# Editing a minibinder against a DUF7710 domain

The target, a DUF7710 domain-containing protein from Bacteroidota: MTEVWVFHGAGGRFTSGVFSTQAQAEVFINRYRLTGILTKYPVDSSAYDWAIQEKLFTPTKPAHYEAGFIQRFTTASQEHYHYDPDDLG

The starting minibinder, 91 residues long: GEIRVGNVLFRFKNPELISEEQKRKLVRLILSHVRVFISQLGGEKPDRVEVIIEKVGDNFHADISVFYPGEVYQQFLLVPEKQLSKNIYKR

Backbone model:
């Protein structure tokens, strides 16, 4: 397994589900008509390392190499979907 | 320029490189991520949120700062330009 799908429900402090496929995650999300973000993550690769490997991010400042920055690094570049059953358009 | 949505302020370092359509899409996308970040912090409404956006090559760098009394929480969000053209909003 090289990737997982992680669902973070709106209003929740923690992730509410981890799934092997988008289809499995959507069974859960659609069954209960949930609101949140479903994101695909590579296994064993941080968002920071992955973004550098994919040439989406190049550290250019000393701060970009610091633990504080690395641990708070996130990206919308990994495939993800926003679910909102009440969204009209 | 600046865009304000409630207590969230968006600032663009190089607005000349970012179209108005891109700005609207960035605001929509980042607001959703800010909402999740606030939930992860415990869900209390912050005093304010500041989002500083810079276009760097084919990507946007969004520095998100969430301000509470006596405390600030930060997140960096990397948004590829191509992400803005994807249909990622589902009912």
């Amino acid at each position: 397994m090289t990737e997982v799908w992680v669902f973070h429900g709106a209003g929740g402090r923690f992730t509410s589900g981890v799934f092997s496929t988008q289809a499995q995650a959507e069974v859960f999300i659609n069954r209960y008509r949930l609101t949140g973000i479903l994101t695909k993550y590579p296994v064993d690769s941080s968002a920071y390392d992955w973004a550098i490997q994919e040439k989406l991010f190049t550290p250019t400042k000393p701060a970009h190499y610091e633990a504080g920055f690395i641990q708070r690094f996130t990206t919308a570049s990994q495939e993800h979907y926003h679910y909102d059953p009440d969204d009209l358009g | 320029g600046e865009i304000r949505v409630g207590n969230v302020l968006f600032r663009f370092k190089n607005p000349e490189l970012i179209s108005e359509e891109q700005k609207r899409k960035l605001v929509r996308l980042i607001l959703s991520h800010v909402r999740v970040f606030i939930s992860q912090l415990g869900g209390e409404k912050p005093d304010r949120v500041e989002v500083i956006i810079e276009k760097v090559g084919d990507n946007f760098h969004a520095d998100i700062s969430v301000f509470y009394p006596g405390e600030v929480y930060q997140q960096f969000l990397l948004v590829p330009e191509k992400q803005l053209s994807k249909n990622i909003y589902k009912r």

The site spans target strands, helices and loops. Binder strand 5 pairs with the target backbone around T74 to A76, beside target L56, F57, F69 and F73. Binder helix 1 lies against target H8, G11 and I37, and the binder's C-terminal tail runs along target Y81 to D84.

All structures and effects here are computed, and none has been confirmed by experiment. Each round edits the incumbent, the best design so far, and is judged against it. Edits always name binder residues.

## Round 1: Q74E

Q: What does Q74E, in strand 5, do?

A: Predicted affinity is essentially unchanged. The glutamine rests against target R72, and glutamate keeps that contact while adding a salt bridge. Water may compete for these charges, leaving little net benefit. The edit is dropped.

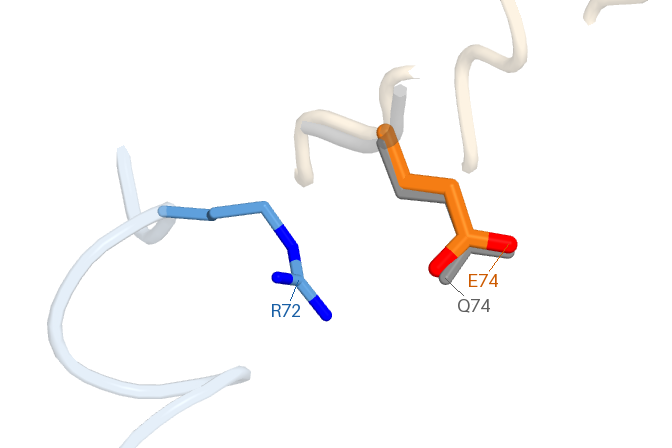
Q74E beside target R72, with the old side chain gray, the new one orange and target residues blue. In every panel, a dashed line is a polar contact in that particular model; the discussion ignores those that don't recur across predictions.

## Round 2: L41A

Q: How does the design respond to L41A, in helix 1?

A: There is no clear predicted gain or loss. Leucine only grazes target R13 and alanine makes no lasting contact, so there is probably little to lose. The incumbent stays.

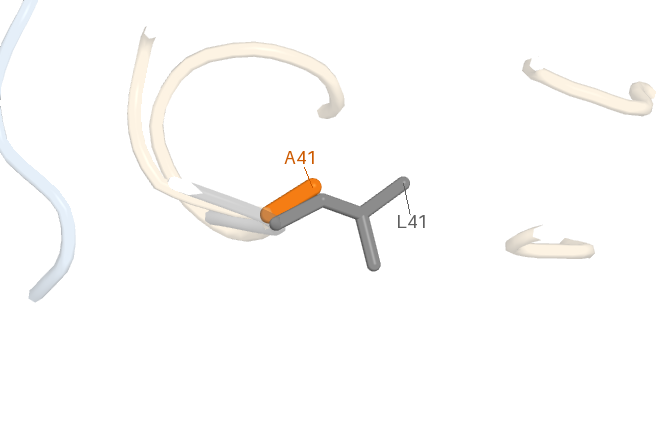
L41A, with no target residue close enough to be drawn.

## Round 3: Q40E, I88H and K90Q

Q: What follows from Q40E in helix 1, with I88H and K90Q in the tail?

A: The result is a large predicted loss. In the incumbent, binder Q40 touches target H8, binder I88 lies on target Y81 and H82, and binder K90 forms a salt bridge with target E26 while resting on Y81 and Y83. The variant cannot be placed reliably on the target. Removing the lysine's charge or the isoleucine's nonpolar surface could matter, but no edit can be singled out. All are discarded.

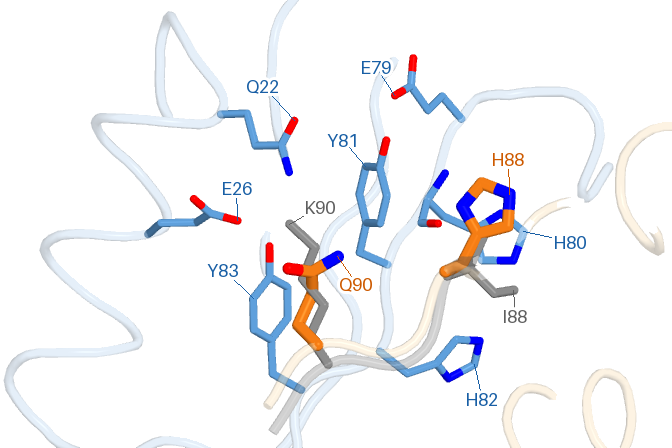
K90Q and I88H with target Q22, E26 and E79 to Y83.

## Round 4: K13F

Q: What is the effect of K13F, in a loop?

A: Predicted affinity holds level. The lysine sits near the like charge of target K61, while phenylalanine finds no stable partner. Any repulsion relieved is apparently weak, and the edit is not kept.

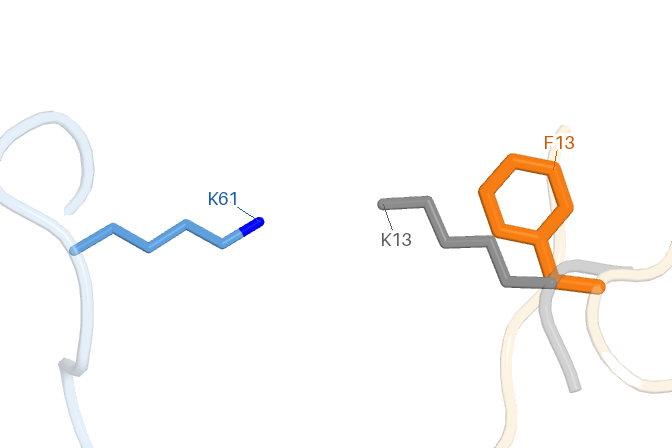
K13F and target K61.

## Round 5: V36F

Q: How does V36F, in helix 1, fare?

A: It is neutral in the prediction. Valine and phenylalanine both lie against target H8 and I37, so the ring reaches no new partner, and contacts elsewhere are both gained and lost. Valine remains.

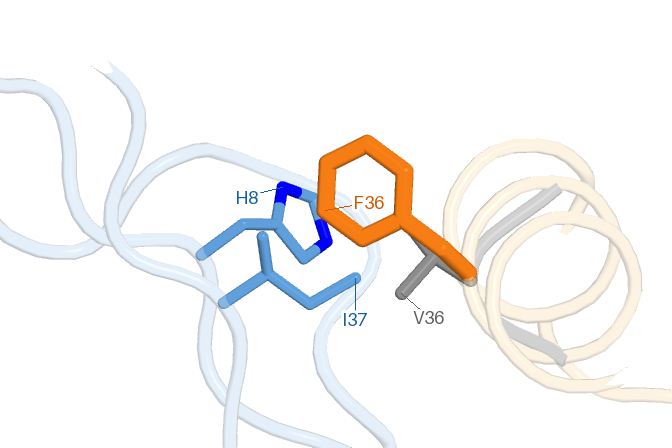
V36F with target H8 and I37.

## Round 6: R91F

Q: What happens with R91F, at the C-terminus?

A: Predicted affinity stays about the same. Arginine's hydrogen bond to the backbone of target D87 gives way to ring contacts with target D87 and G89. This looks like an even trade, and the incumbent stands.

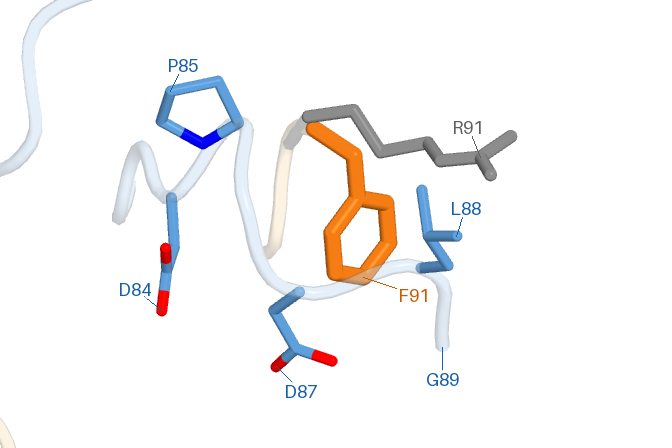
R91F with target D84, P85, D87, L88 and G89.

## Round 7: Y89S

Q: What does Y89S, in the tail, do?

A: Predicted affinity decreases. The tyrosine lies against target H82, and with serine the complex has no dependable geometry. Serine is probably too small to replace the ring's surface, though its contacts cannot be checked. Tyrosine stays.

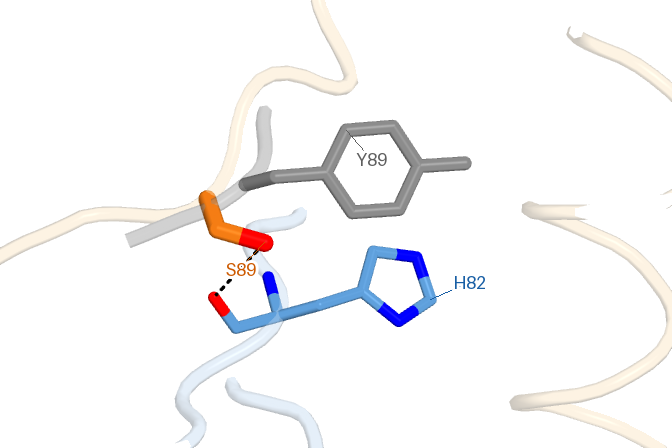
Y89S and target H82.

## Round 8: L29T, L77S and I88T

Q: What comes of L29T in helix 1, L77S in strand 5 and I88T in the tail?

A: Together they bring a predicted loss. Binder L29 and I88 both touch target H82, and binder L77 covers target T74 to A76. The variant's placement is uncertain. Each edit makes a hydrophobic side chain smaller and more polar, which plausibly weakens packing, but their shares cannot be separated. None is kept.

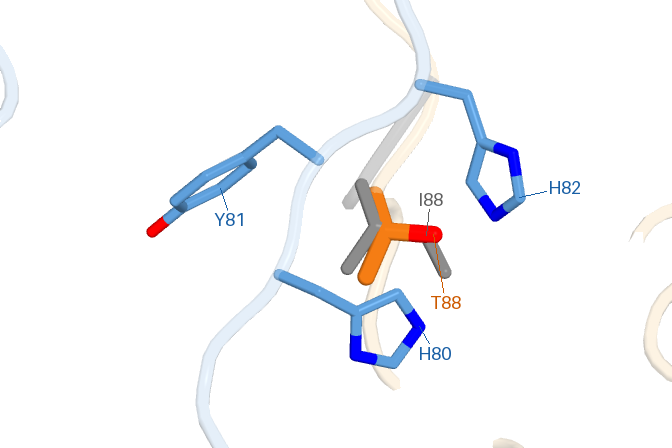
I88T with target H80, Y81 and H82.

## Round 9: V36I

Q: How does V36I, in helix 1, compare?

A: Predicted affinity increases. Isoleucine keeps valine's contacts with target H8 and I37 and also reaches target A10. Since phenylalanine brings no improvement here, shape seems to matter more than bulk. Elsewhere, binder S32 gains a hydrogen bond to target H82 and binder L78 meets target F57, but both also occur with V36F and so explain little. V36I enters the incumbent.

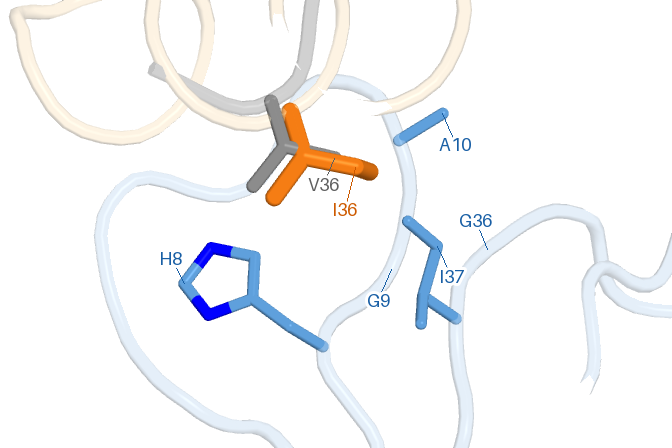
V36I with target H8, G9, A10, G36 and I37.

## Round 10: L78A

Q: What is the effect of L78A, in strand 5?

A: It gives a predicted loss. Leucine nestles among target L56, F57, F73 and T75. Alanine loses that packing and the backbone pairing with target T74, though backbone hydrogen bonds to T75 and A76 survive. A methyl group likely leaves this hydrophobic patch underfilled, and leucine is retained.

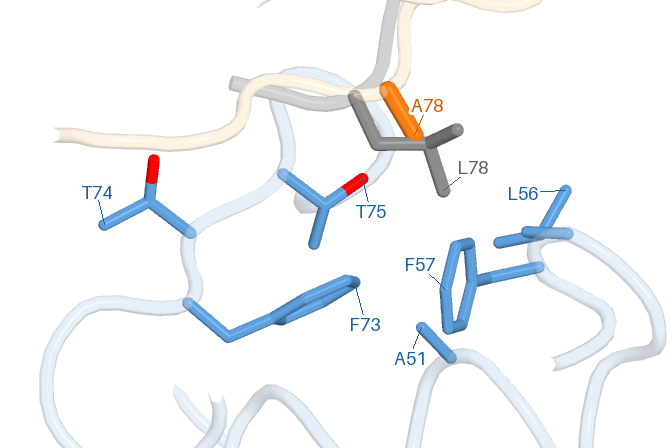
L78A with target A51, L56, F57, F73, T74 and T75.

## Round 11: S32H

Q: What does S32H, in helix 1, change?

A: Predicted affinity hardly moves. Histidine still touches target H82 but loses serine's hydrogen bond to it, while binder R35 gains a salt bridge with target D84. These changes may offset each other. The incumbent keeps serine.

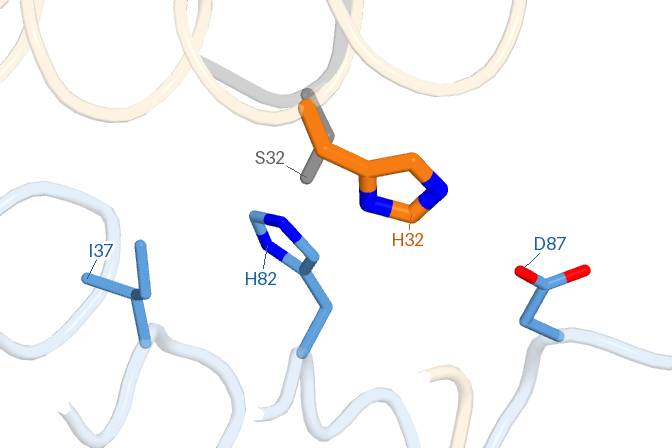
S32H with target I37, H82 and D87.

## Round 12: H61R, Q75N and Y89F

Q: How do H61R in strand 4, Q75N in strand 5 and Y89F in the tail fare together?

A: Predicted affinity decreases sharply. Arginine abandons histidine's contact with target F57, and the shorter asparagine only brushes target R72 and T74, where glutamine rested on T74. Phenylalanine preserves the contact with target H82. Binder F76 also loses target F57, and binder D63 its salt bridge with target R72. This suggests a loosening along the strands, although no edit is isolated. The set is rejected.

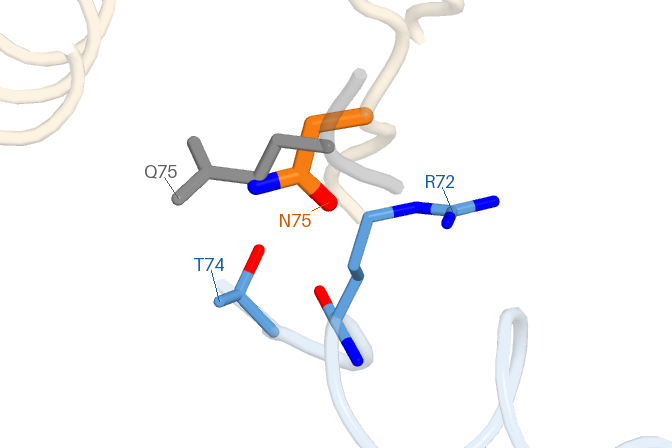
Q75N with target R72 and T74.

## Round 13: S39Y, Q74K and P80N

Q: What follows from S39Y in helix 1, with Q74K and P80N in strand 5?

A: The combination yields a predicted gain. Tyrosine gives up serine's hydrogen bond to the backbone of target G11 but covers both A10 and G11. Lysine, like the glutamine in this incumbent, scarcely meets target R72. Asparagine keeps proline's contact with target S77, adds a backbone hydrogen bond to it and reaches target L56. This round cannot apportion the credit, and all three edits are carried forward.

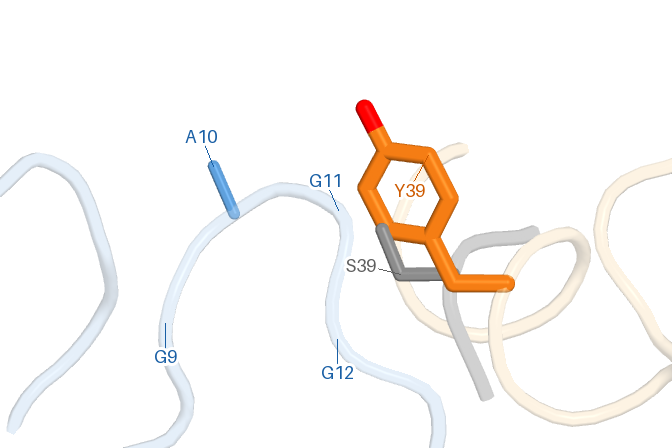
S39Y with target G9, A10, G11 and G12.

## Round 14: F76A

Q: What does F76A, in strand 5, do?

A: A large predicted loss follows. Phenylalanine sits among target F57, F69 and F73, while its backbone pairs with target R72 and T74. With alanine, no trustworthy arrangement of the complex emerges. Alanine can make the same backbone bonds in principle, so the ring is probably what anchors this stretch. It stays.

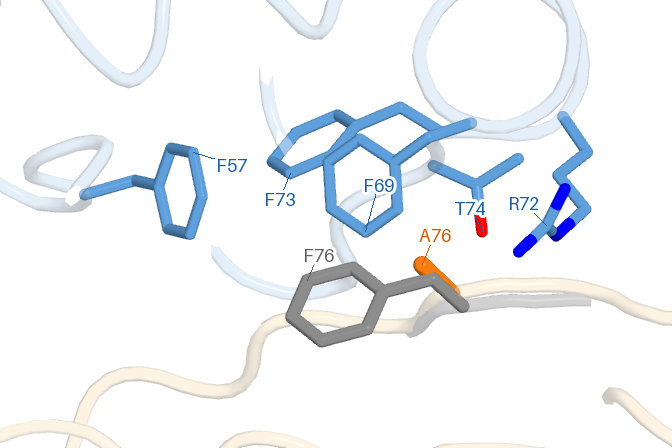
F76A with target F57, F69, R72, F73 and T74.

## Round 15: Q83I

Q: How does the design respond to Q83I, in helix 2?

A: Predicted affinity increases greatly. Glutamine touches target S77 and H80, and isoleucine touches only H80. Elsewhere, binder H33 gains target A76, while binder I88 loses target H80 and Y81. A nonpolar side chain may be cheaper to bury against the histidine ring, but the contacts do not explain so large an effect. Q83I joins the incumbent.

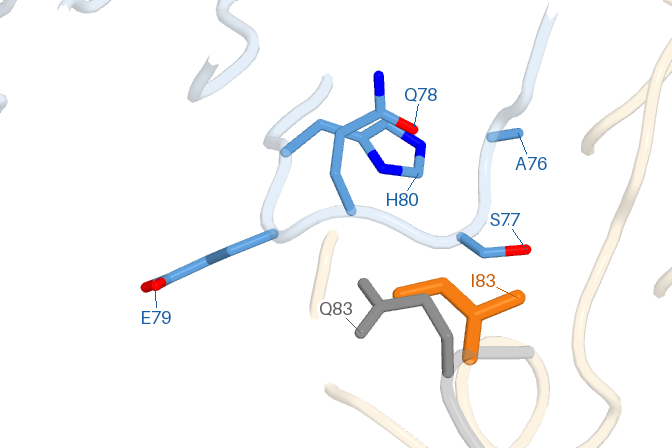
Q83I with target A76, S77, Q78, E79 and H80.

## Round 16: L41F

Q: What happens with L41F, in helix 1?

A: Predicted affinity decreases. Neither side chain engages much: leucine skims target R13, and phenylalanine target G11. However, binder Y39 loses target A10 and G11, and binder H33 loses target A76, while binder S32 and I36 gain contacts. As alanine is tolerated here in an earlier incumbent, the ring's bulk may be shifting the helix. Leucine remains.

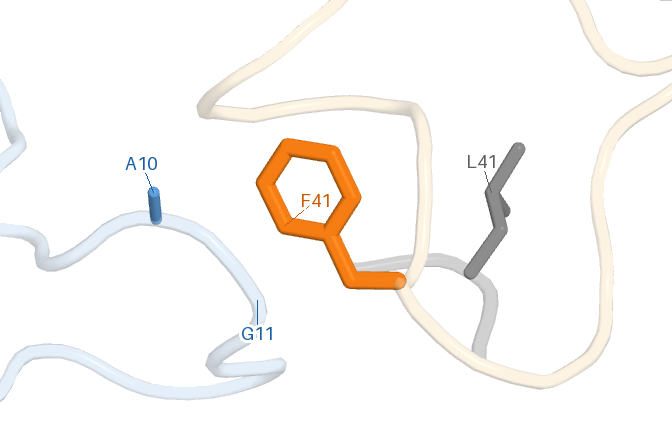
L41F with target A10 and G11, the old binder laid onto the new pose.

## Round 17: L78N

Q: What is the effect of L78N, in strand 5?

A: The outcome is a predicted loss. Asparagine keeps the backbone pairing and adds hydrogen bonds to target T75, S77 and the backbone of L56, but gives up leucine's packing on target L56, F57 and F73. As with alanine, the missing hydrophobic contact is the likely cost, and the new polar bonds do not appear to repay it. The edit is dropped.

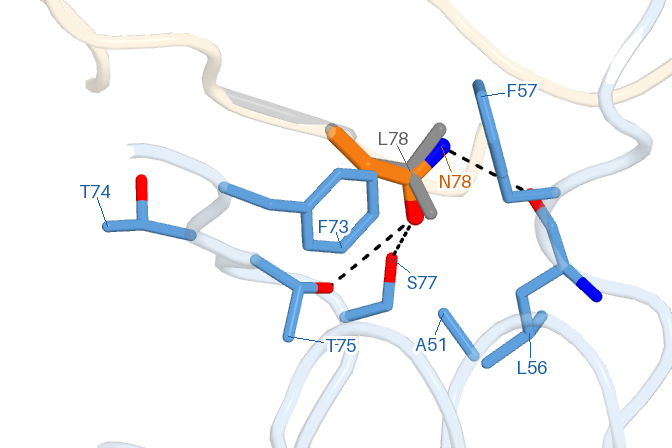
L78N with target A51, L56, F57, F73, T74, T75 and S77.

## Round 18: N80P

Q: How does N80P, restoring the starting residue in strand 5, fare?

A: Predicted affinity decreases steeply. Proline rests on target A76 and S77 but loses asparagine's contact with target L56 and its backbone hydrogen bond to S77. Binder L78 also loses its backbone bond to target S77. Proline has no backbone NH to donate and restricts the chain, which may disrupt the end of the strand pairing. This edit isolates position 80 and favors keeping asparagine, at least in this incumbent.

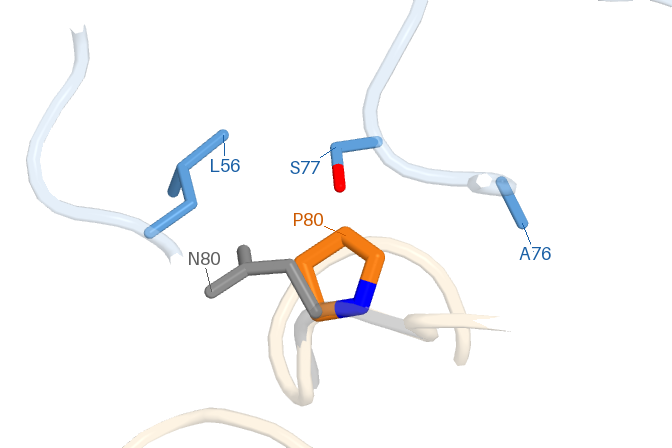
N80P with target L56, A76 and S77.

## The final design

The best design is the incumbent from round 15, carrying V36I, S39Y, Q74K, P80N and Q83I. It shows a large predicted gain over the start, and its interface is modelled with confidence.

Its sequence: GEIRVGNVLFRFKNPELISEEQKRKLVRLILSHVRIFIYQLGGEKPDRVEVIIEKVGDNFHADISVFYPGEVYKQFLLVNEKILSKNIYKR

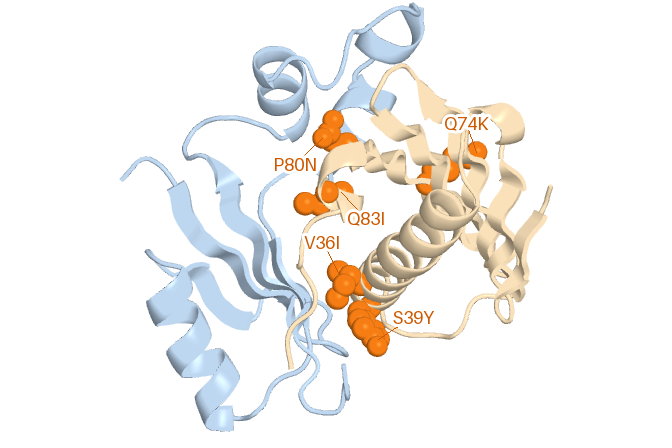
The whole final complex, with the target pale blue, the binder pale orange and side chains that differ from the start as orange spheres.

## What this target wants

The predictions favor a binder strand that pairs with the target backbone from R72 to S77 and covers the hydrophobic patch beside it. Binder position 76 needs a large side chain such as phenylalanine against target F57, F69 and F73, and position 78 a leucine-like one against target L56, F57 and F73. At binder position 80, asparagine is preferred to proline.

Around this strand, the predictions favor isoleucine at binder position 83 against target H80, isoleucine at 36 against target H8 and I37, and a ring at 89 against target H82. Binder L29, Y39, Q40, H61, Q75, L77, I88 and K90 are reasonable to keep, though their evidence comes only from grouped edits.

The changes to avoid are alanine at binder positions 76 or 78, asparagine at 78, proline at 80, serine at 89 and phenylalanine at 41. Adding a salt bridge at 74 or removing a like charge at 13 brings no predicted gain. Overall, well-fitted nonpolar packing on an intact strand pairing appears to count for more than extra polar side-chain contacts.